Scientist: A lysine sits among the hydrophobic side chains of a helical site on our target, the terminase small subunit.

Target: MRRKDPNAEFLRTFDKELMKKAVTKVAEVLDDPLAKRTEILNAADKIIKFKFIFQDAVRKAALDQIEFESRQLKLEEQQIKMELLRGAADPNATPESRKAYSEVFDPNDKPEGYYDPDPDLEEG

Starting binder: SSERIRELEEVLRMFDPRFATVFRRLLDILKSDDPDDKRAAVELLGGRSPSFEDFREDFAPYMTEEEFEQFRAAFAEGVVELI

Here is the predicted structure of the unmutated complex.
Amino acid sequence: MRRKDPNAEFLRTFDKELMKKAVTKVAEVLDDPLAKRTEILNAADKIIKFKFIFQDAVRKAALDQIEFESRQLKLEEQQIKMELLRGAADPNATPESRKAYSEVFDPNDKPEGYYDPDPDLEEG
Amino acid sequence: SSERIRELEEVLRMFDPRFATVFRRLLDILKSDDPDDKRAAVELLGGRSPSFEDFREDFAPYMTEEEFEQFRAAFAEGVVELI
Repeated sequence: MRRKDPNAEFLRTFDKELMKKAVTKVAEVLDDPLAKRTEILNAADKIIKFKFIFQDAVRKAALDQIEFESRQLKLEEQQIKMELLRGAADPNATPESRKAYSEVFDPNDKPEGYYDPDPDLEEG
Repeated sequence: SSERIRELEEVLRMFDPRFATVFRRLLDILKSDDPDDKRAAVELLGGRSPSFEDFREDFAPYMTEEEFEQFRAAFAEGVVELI
């Protein structure tokens, strides 16, 4: 079970223009020559915290995208495997079609849930 | 999605120019003679990473090599003073 990201709700709902205004207000403190050191420390803390929150969010989103693309490629491969196996099972298949799967894939590497259509299965 | 990543990167880029200012102001605090303010700055930076070198990538776009060495030296002095 994955632990809930404490920033997930904020990241899902944040308003880009509101963030821009907030960053600008915090930056005004950093640029103020009369700001107290405690005010500078608070402003720096906020800038650093939000940068790391968004940096982490970018990293997580990139990893999620890679995982999504990997799953899509796996699905495409399984579809190709099924198409080649169905073509080989066609009673009218050419010798090339009958061999197409084994020319590209290991014969033992079958799609998940594949079972060989059994020509001896009785029709009930 | 790619659109989501682009949106997050756009927001992240809003902080980049502020990081140079953060560096400059924290450096000023680390060089000060107020031990409480120095401690706060060291703890703020130390709480992010066990190693100061982890910040090099975050600060490198905004400082010269000489400026980074000044910052590293001021941070190290602040840590020693806390001990």

What does tryptophan in place of Ser2, with valine in place of Ile5, do at the start of the binder's first helix?

Colleague: All structures and outcomes here are model predictions, untested by experiment. This pair is predicted to be harmless, without benefit. Tryptophan covers target Ala62, Gln65 and Ile66 and hydrogen-bonds to Glu69, while valine trades Gln65 for Ala62. The starting binder remains the parent sequence, our best so far.

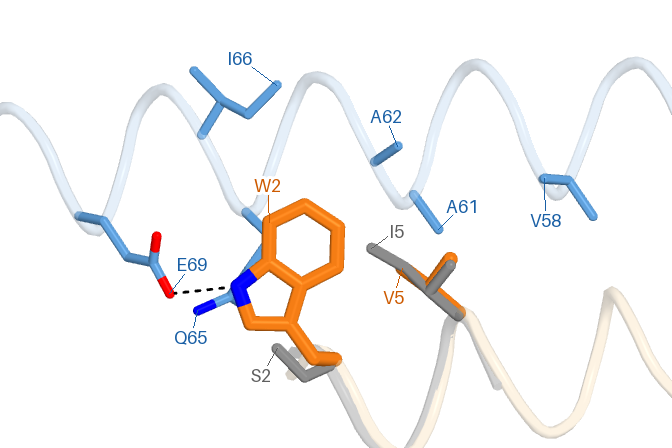
Trp2 and Val5 near target Ala62, Gln65 and Glu69, with old side chains gray, new ones orange and target residues blue. Each close-up shows one of several predicted models, with close polar atoms joined by dashes; only those that persist from model to model count as bonds in the text.

Scientist: Further along, isoleucine in place of Val11 and asparagine in place of Asp16?

Colleague: The calculation favors this design, which becomes the parent sequence. Isoleucine keeps valine's target partners, Phe14, Lys16 and Phe54, perhaps filling the space better. Asparagine replaces a salt bridge to target Lys51 with a hydrogen bond. Either could be responsible.

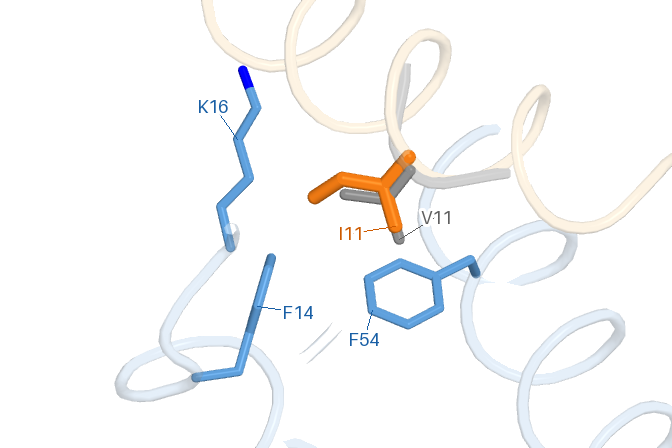
Isoleucine in place of Val11, beside target Phe14, Lys16 and Phe54.

Scientist: Glutamate in place of Ser2, with isoleucine in place of Leu12?

Colleague: That is less likely to bind, by the model. Glu2 approaches target Glu69, possibly causing repulsion, and Ile12 gives up leucine's contact with target Lys51 for Val58.

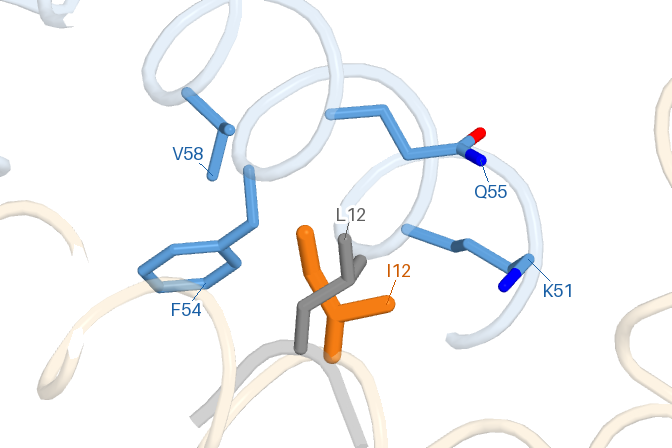
Isoleucine in place of Leu12, near target Lys51, Phe54 and Val58.

Scientist: Arginine in place of Glu10 and, in the second helix, valine in place of Asp37?

Colleague: They are predicted to be very harmful, leaving no reliable binding mode. The original acids pair with target Lys16 and Arg37, respectively. Both salt bridges are removed, and arginine may repel the lysine.

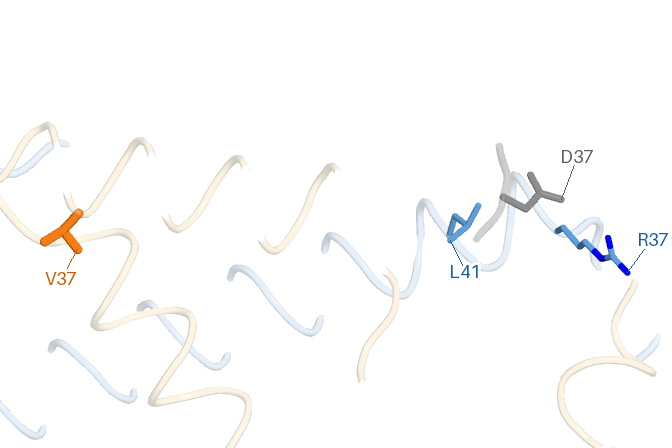
Valine in place of Asp37, overlaid on the earlier pose near target Arg37 and Leu41.

Scientist: What about threonine in place of Ser1, glutamate in place of Phe15 and serine in place of Leu44?

Colleague: The calculation strongly disfavors them and cannot place the binder convincingly. Ser1 only grazes the target, but Phe15 nestles among target Val23, Ile47, Phe50 and Phe54, and second-helix Leu44 rests on Leu41 and Ala44. Polar side chains probably suit these greasy patches poorly.

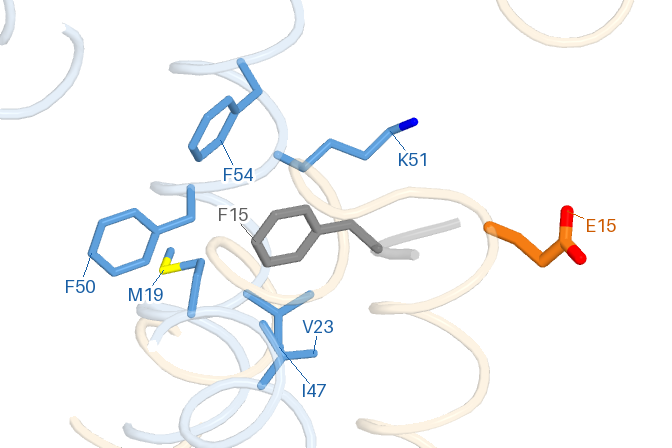
Glutamate in place of Phe15, overlaid on the earlier pose among target Val23, Ile47 and Phe50.

Scientist: Phenylalanine in place of Leu8, plus asparagine in place of Asp58 in the third helix?

Colleague: By the model, this design is far less likely to bind, and its position is uncertain. A ring may crowd leucine's spot against target Phe54, Ala57 and Val58, while asparagine cannot keep the salt bridge to target Lys51.

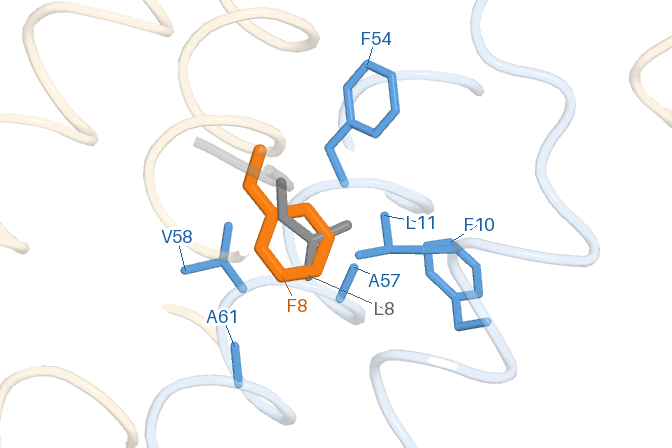
Phenylalanine in place of Leu8, near target Phe54, Ala57 and Val58.

Scientist: In the first helix, leucine in place of Glu10, glutamate in place of Leu12 and methionine in place of Phe19?

Colleague: Together they are predicted to be helpful, giving a new parent sequence. Glu12 keeps leucine's contacts with target Lys51, Phe54 and Gln55 and adds a salt bridge to that lysine. Flexible Met19 trades target Phe52 for Ile47. Leu10 has no lasting contact, but binder Glu7 takes over target Lys16. No mutation can claim the gain alone.

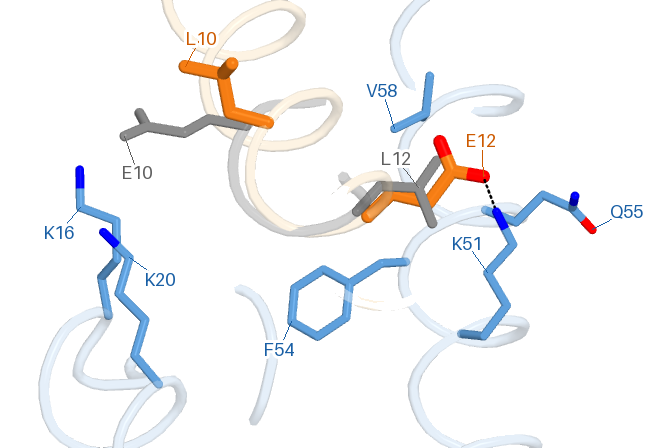
Glu12 and Leu10, with target Lys16, Lys51, Phe54 and Gln55.

Scientist: Phenylalanine in place of Ser2, and leucine in place of Phe15?

Colleague: The design is about as likely to bind, by the model, so the parent sequence stays. Phe2 reaches target Gln65. Leu15 loses target Phe54 but retains Val23, Ile47, Phe50 and Lys51, suggesting that an aromatic ring is optional.

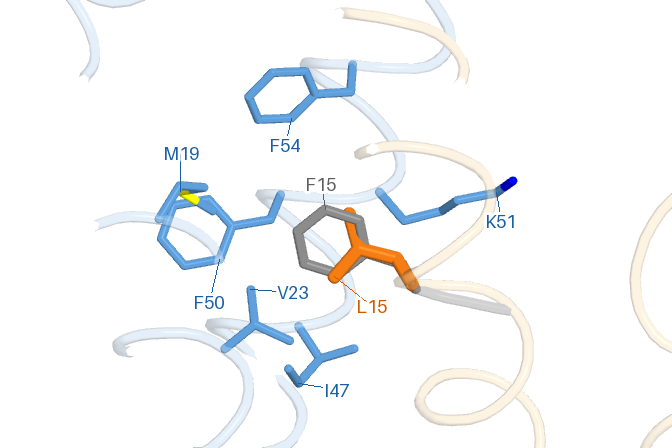
Leucine in place of Phe15, among target Val23, Ile47 and Phe50.

Scientist: Tryptophan in place of Glu12, with alanine in place of Leu44?

Colleague: The calculation disfavors that heavily. Tryptophan keeps the same neighbors but loses the salt bridge to target Lys51. Alanine only brushes target Asp45 and Ile48, probably leaving a gap where leucine also reaches Leu41 and Ala44.

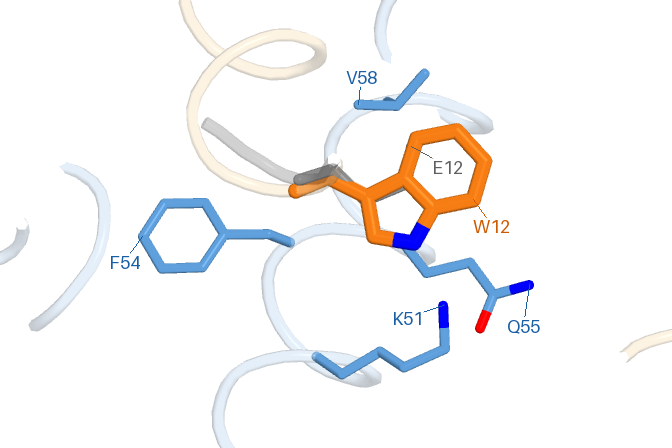
Tryptophan in place of Glu12, against target Lys51, Phe54 and Gln55.

Scientist: Serine in place of Glu12, threonine in place of loop residue Asp34, and tryptophan in place of Ala40 in the second helix?

Colleague: These are predicted to be harmless, though no improvement. Serine hydrogen-bonds to target Lys51, perhaps substituting for the salt bridge. Threonine turns a glancing contact with target Arg37 into a hydrogen bond, and tryptophan extends beyond target Leu41 to Thr38 and Asn42.

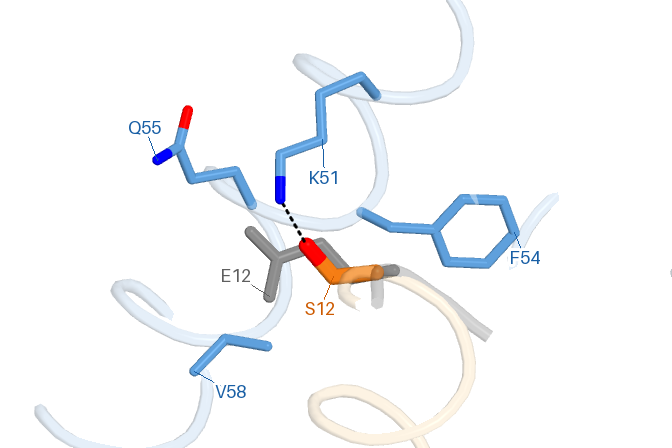
Serine in place of Glu12, beside target Lys51 and Phe54.

Scientist: Phenylalanine in place of Ser2 again, now with arginine in place of Gln70 in the fourth helix?

Colleague: The calculation is essentially indifferent. Phe2 gains contact with target Gln65 and Glu69, while neither residue at position 70 engages the target consistently. Covering this edge seems to add little.

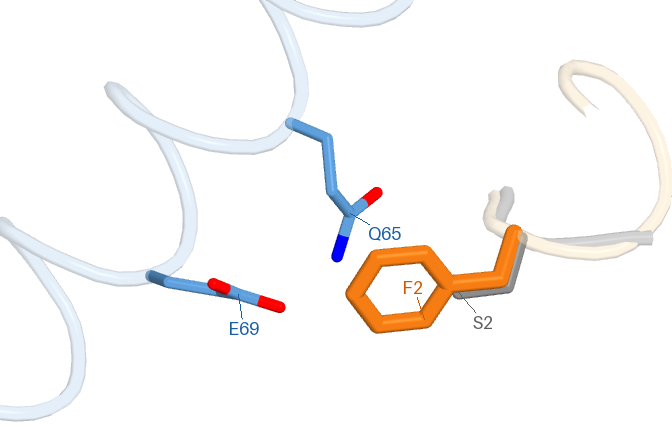
Phenylalanine in place of Ser2, near target Gln65 and Glu69.

Scientist: Methionine in place of first-helix Arg4, tyrosine in place of Glu12 and valine in place of Leu44?

Colleague: That combination is much less likely to bind, by the model. Methionine touches target Ala8 and Leu11 but loses arginine's hydrogen bond to the Leu11 backbone. Tyrosine forfeits the salt bridge to target Lys51, and the shorter valine misses target Leu41 and Ile48. Each could contribute.

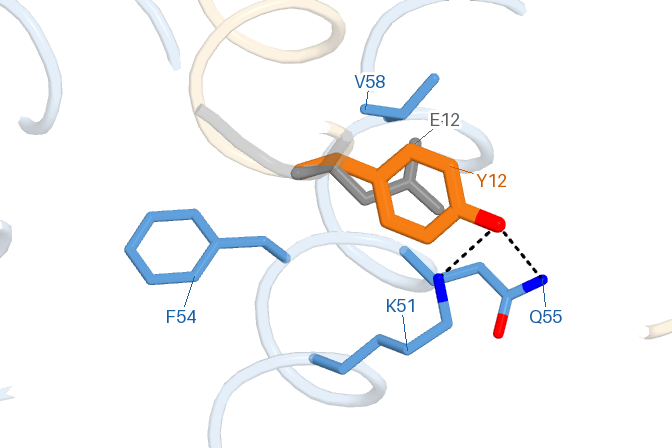
Tyrosine in place of Glu12, against target Lys51, Phe54 and Gln55.

Scientist: Alanine in place of Ile5, valine in place of Phe15 and isoleucine in place of Leu44?

Colleague: They are predicted to be harmful. Alanine loses target Gln65 and scarcely reaches Ala61. Valine keeps only target Val23 and Lys51, and isoleucine loses target Ala44. Thinner hydrophobic packing is a plausible cause.

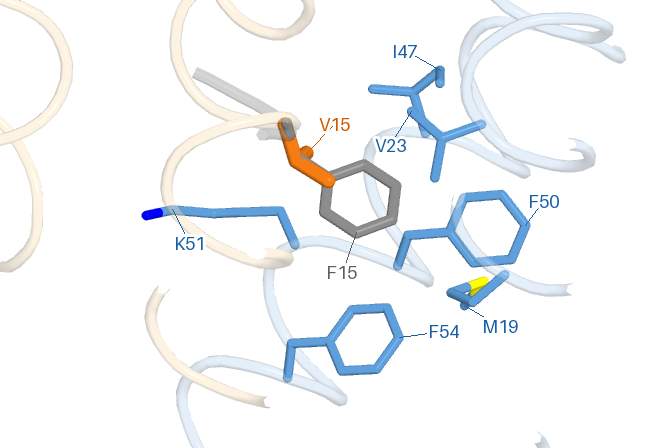
Valine in place of Phe15, with target Val23, Ile47, Phe50 and Lys51.

Scientist: Histidine in place of Asp37, and alanine in place of Val80 in the fourth helix?

Colleague: The model finds these about neutral. Histidine lies against target Arg37 and Leu41 without aspartate's salt bridge, so that charge pair appears dispensable. Position 80 has no persistent target contact either way.

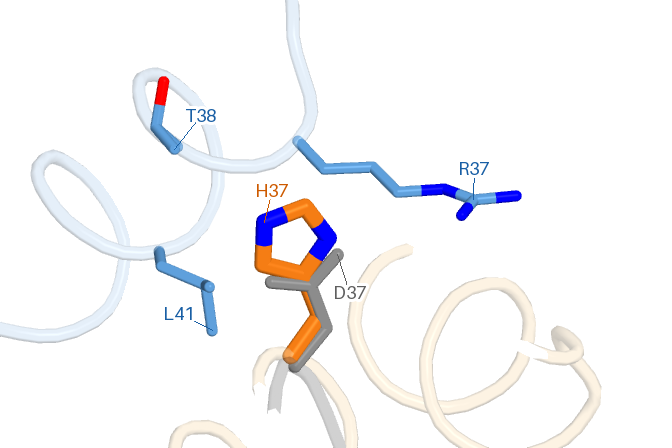
Histidine in place of Asp37, beside target Arg37 and Leu41.

Scientist: Within the second helix, glycine in place of Asp37, proline in place of Leu44 and lysine in place of Leu45?

Colleague: This is strongly disfavored by the calculation, with no dependable docking. Glycine removes the side chain facing target Arg37, and both it and proline tend to destabilize helices. The two leucines also normally cover target Ile48, with Leu45 reaching Phe52, a patch that probably suits lysine poorly.

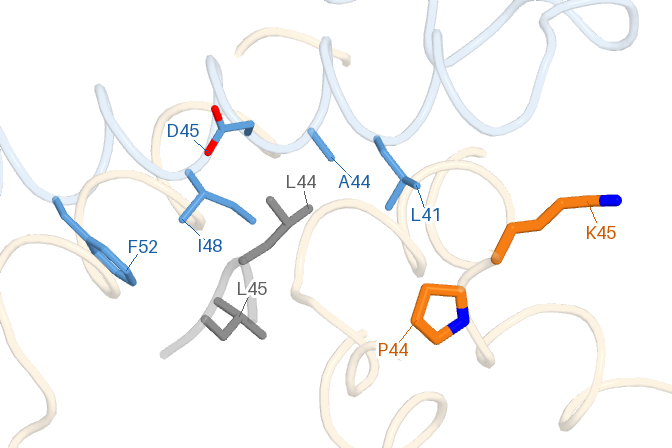
Pro44 and Lys45 overlaid on the earlier pose, near target Leu41, Ile48 and Phe52.

Scientist: Aspartate in place of Val22 and leucine in place of Arg25, both in the first helix, with alanine in place of loop residue Ser32?

Colleague: The set is predicted to be severely harmful, and no trustworthy complex emerges. Aspartate would probably bury a charge where valine meets target Leu30, Ala44, Ile47 and Ile48. Leucine cannot reproduce arginine's hydrogen bonds to the backbone of target Leu30 and Asp32. Ser32 merely skims target Arg37.

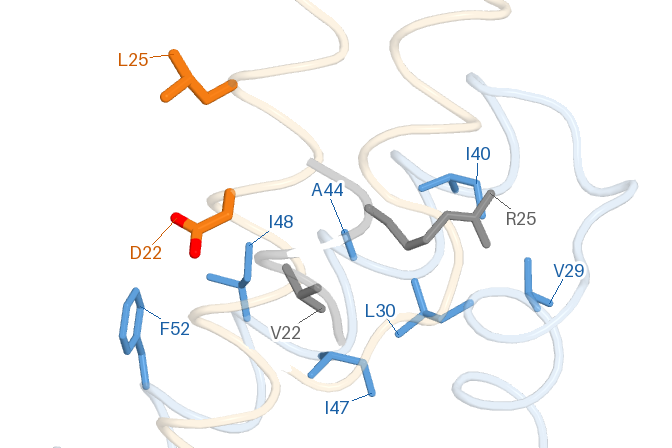
Asp22 and Leu25 overlaid on the earlier pose, near target Leu30, Ile40 and Ile47.

Scientist: Glutamine in place of both Ile11 and Glu12?

Colleague: The design is roughly as likely to bind, by the model, and is not carried forward. Gln12 hydrogen-bonds to target Lys51, so a neutral partner seems adequate. Gln11 keeps target Phe54 but loses Phe14 and Lys16; the contacts don't explain why that is tolerated.

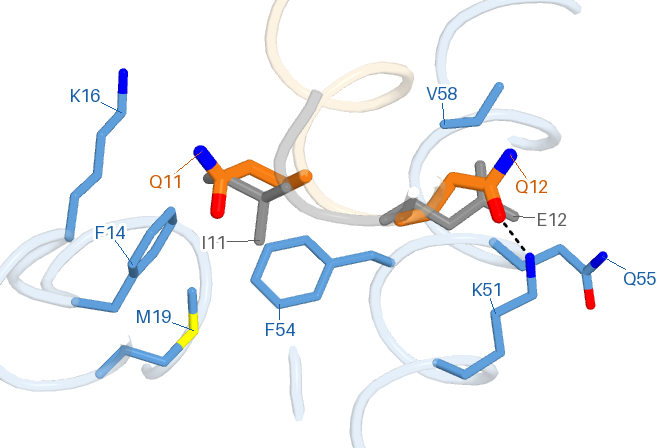
Gln11 and Gln12, near target Phe14, Lys51 and Phe54.

Scientist: Which design comes out best, and what does this target want?

Colleague: The one carrying Leu10, Ile11, Glu12, Asn16 and Met19, which is far more likely to bind than the starting binder, by the model: SSERIRELELIERMFNPRMATVFRRLLDILKSDDPDDKRAAVELLGGRSPSFEDFREDFAPYMTEEEFEQFRAAFAEGVVELI

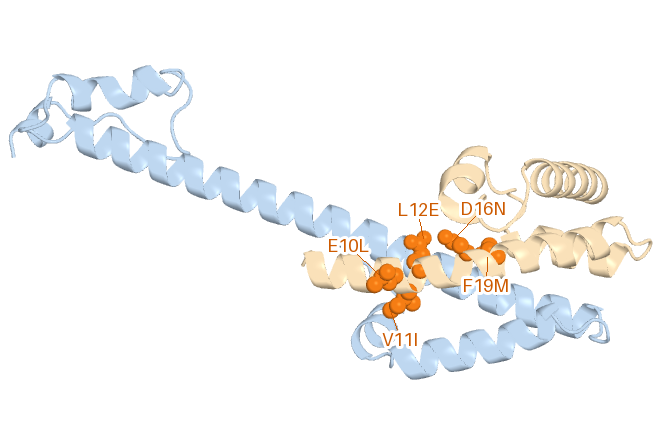
The final complex, with the target pale blue, the binder pale orange and changed side chains as orange spheres.

Colleague: The predictions favor a hydrophobic core with polar partners around target Lys51. On the binder, that means phenylalanine or leucine at 15, with Leu8, Met19, Val22, Leu44 and Leu45 covering the target's nonpolar surface. Glutamate, glutamine or serine at 12 can engage the lysine alongside Asn16 and Asp58, while Arg25 holds the target's backbone. Extra bulk at 2 or 40 brings no clear predicted gain.

Disfavored designs include those with acids at 15 or 22, large aromatics at 8 or 12, or any of the tried replacements for Leu44. These seem best avoided, though each comes with other mutations, so individual blame remains an inference.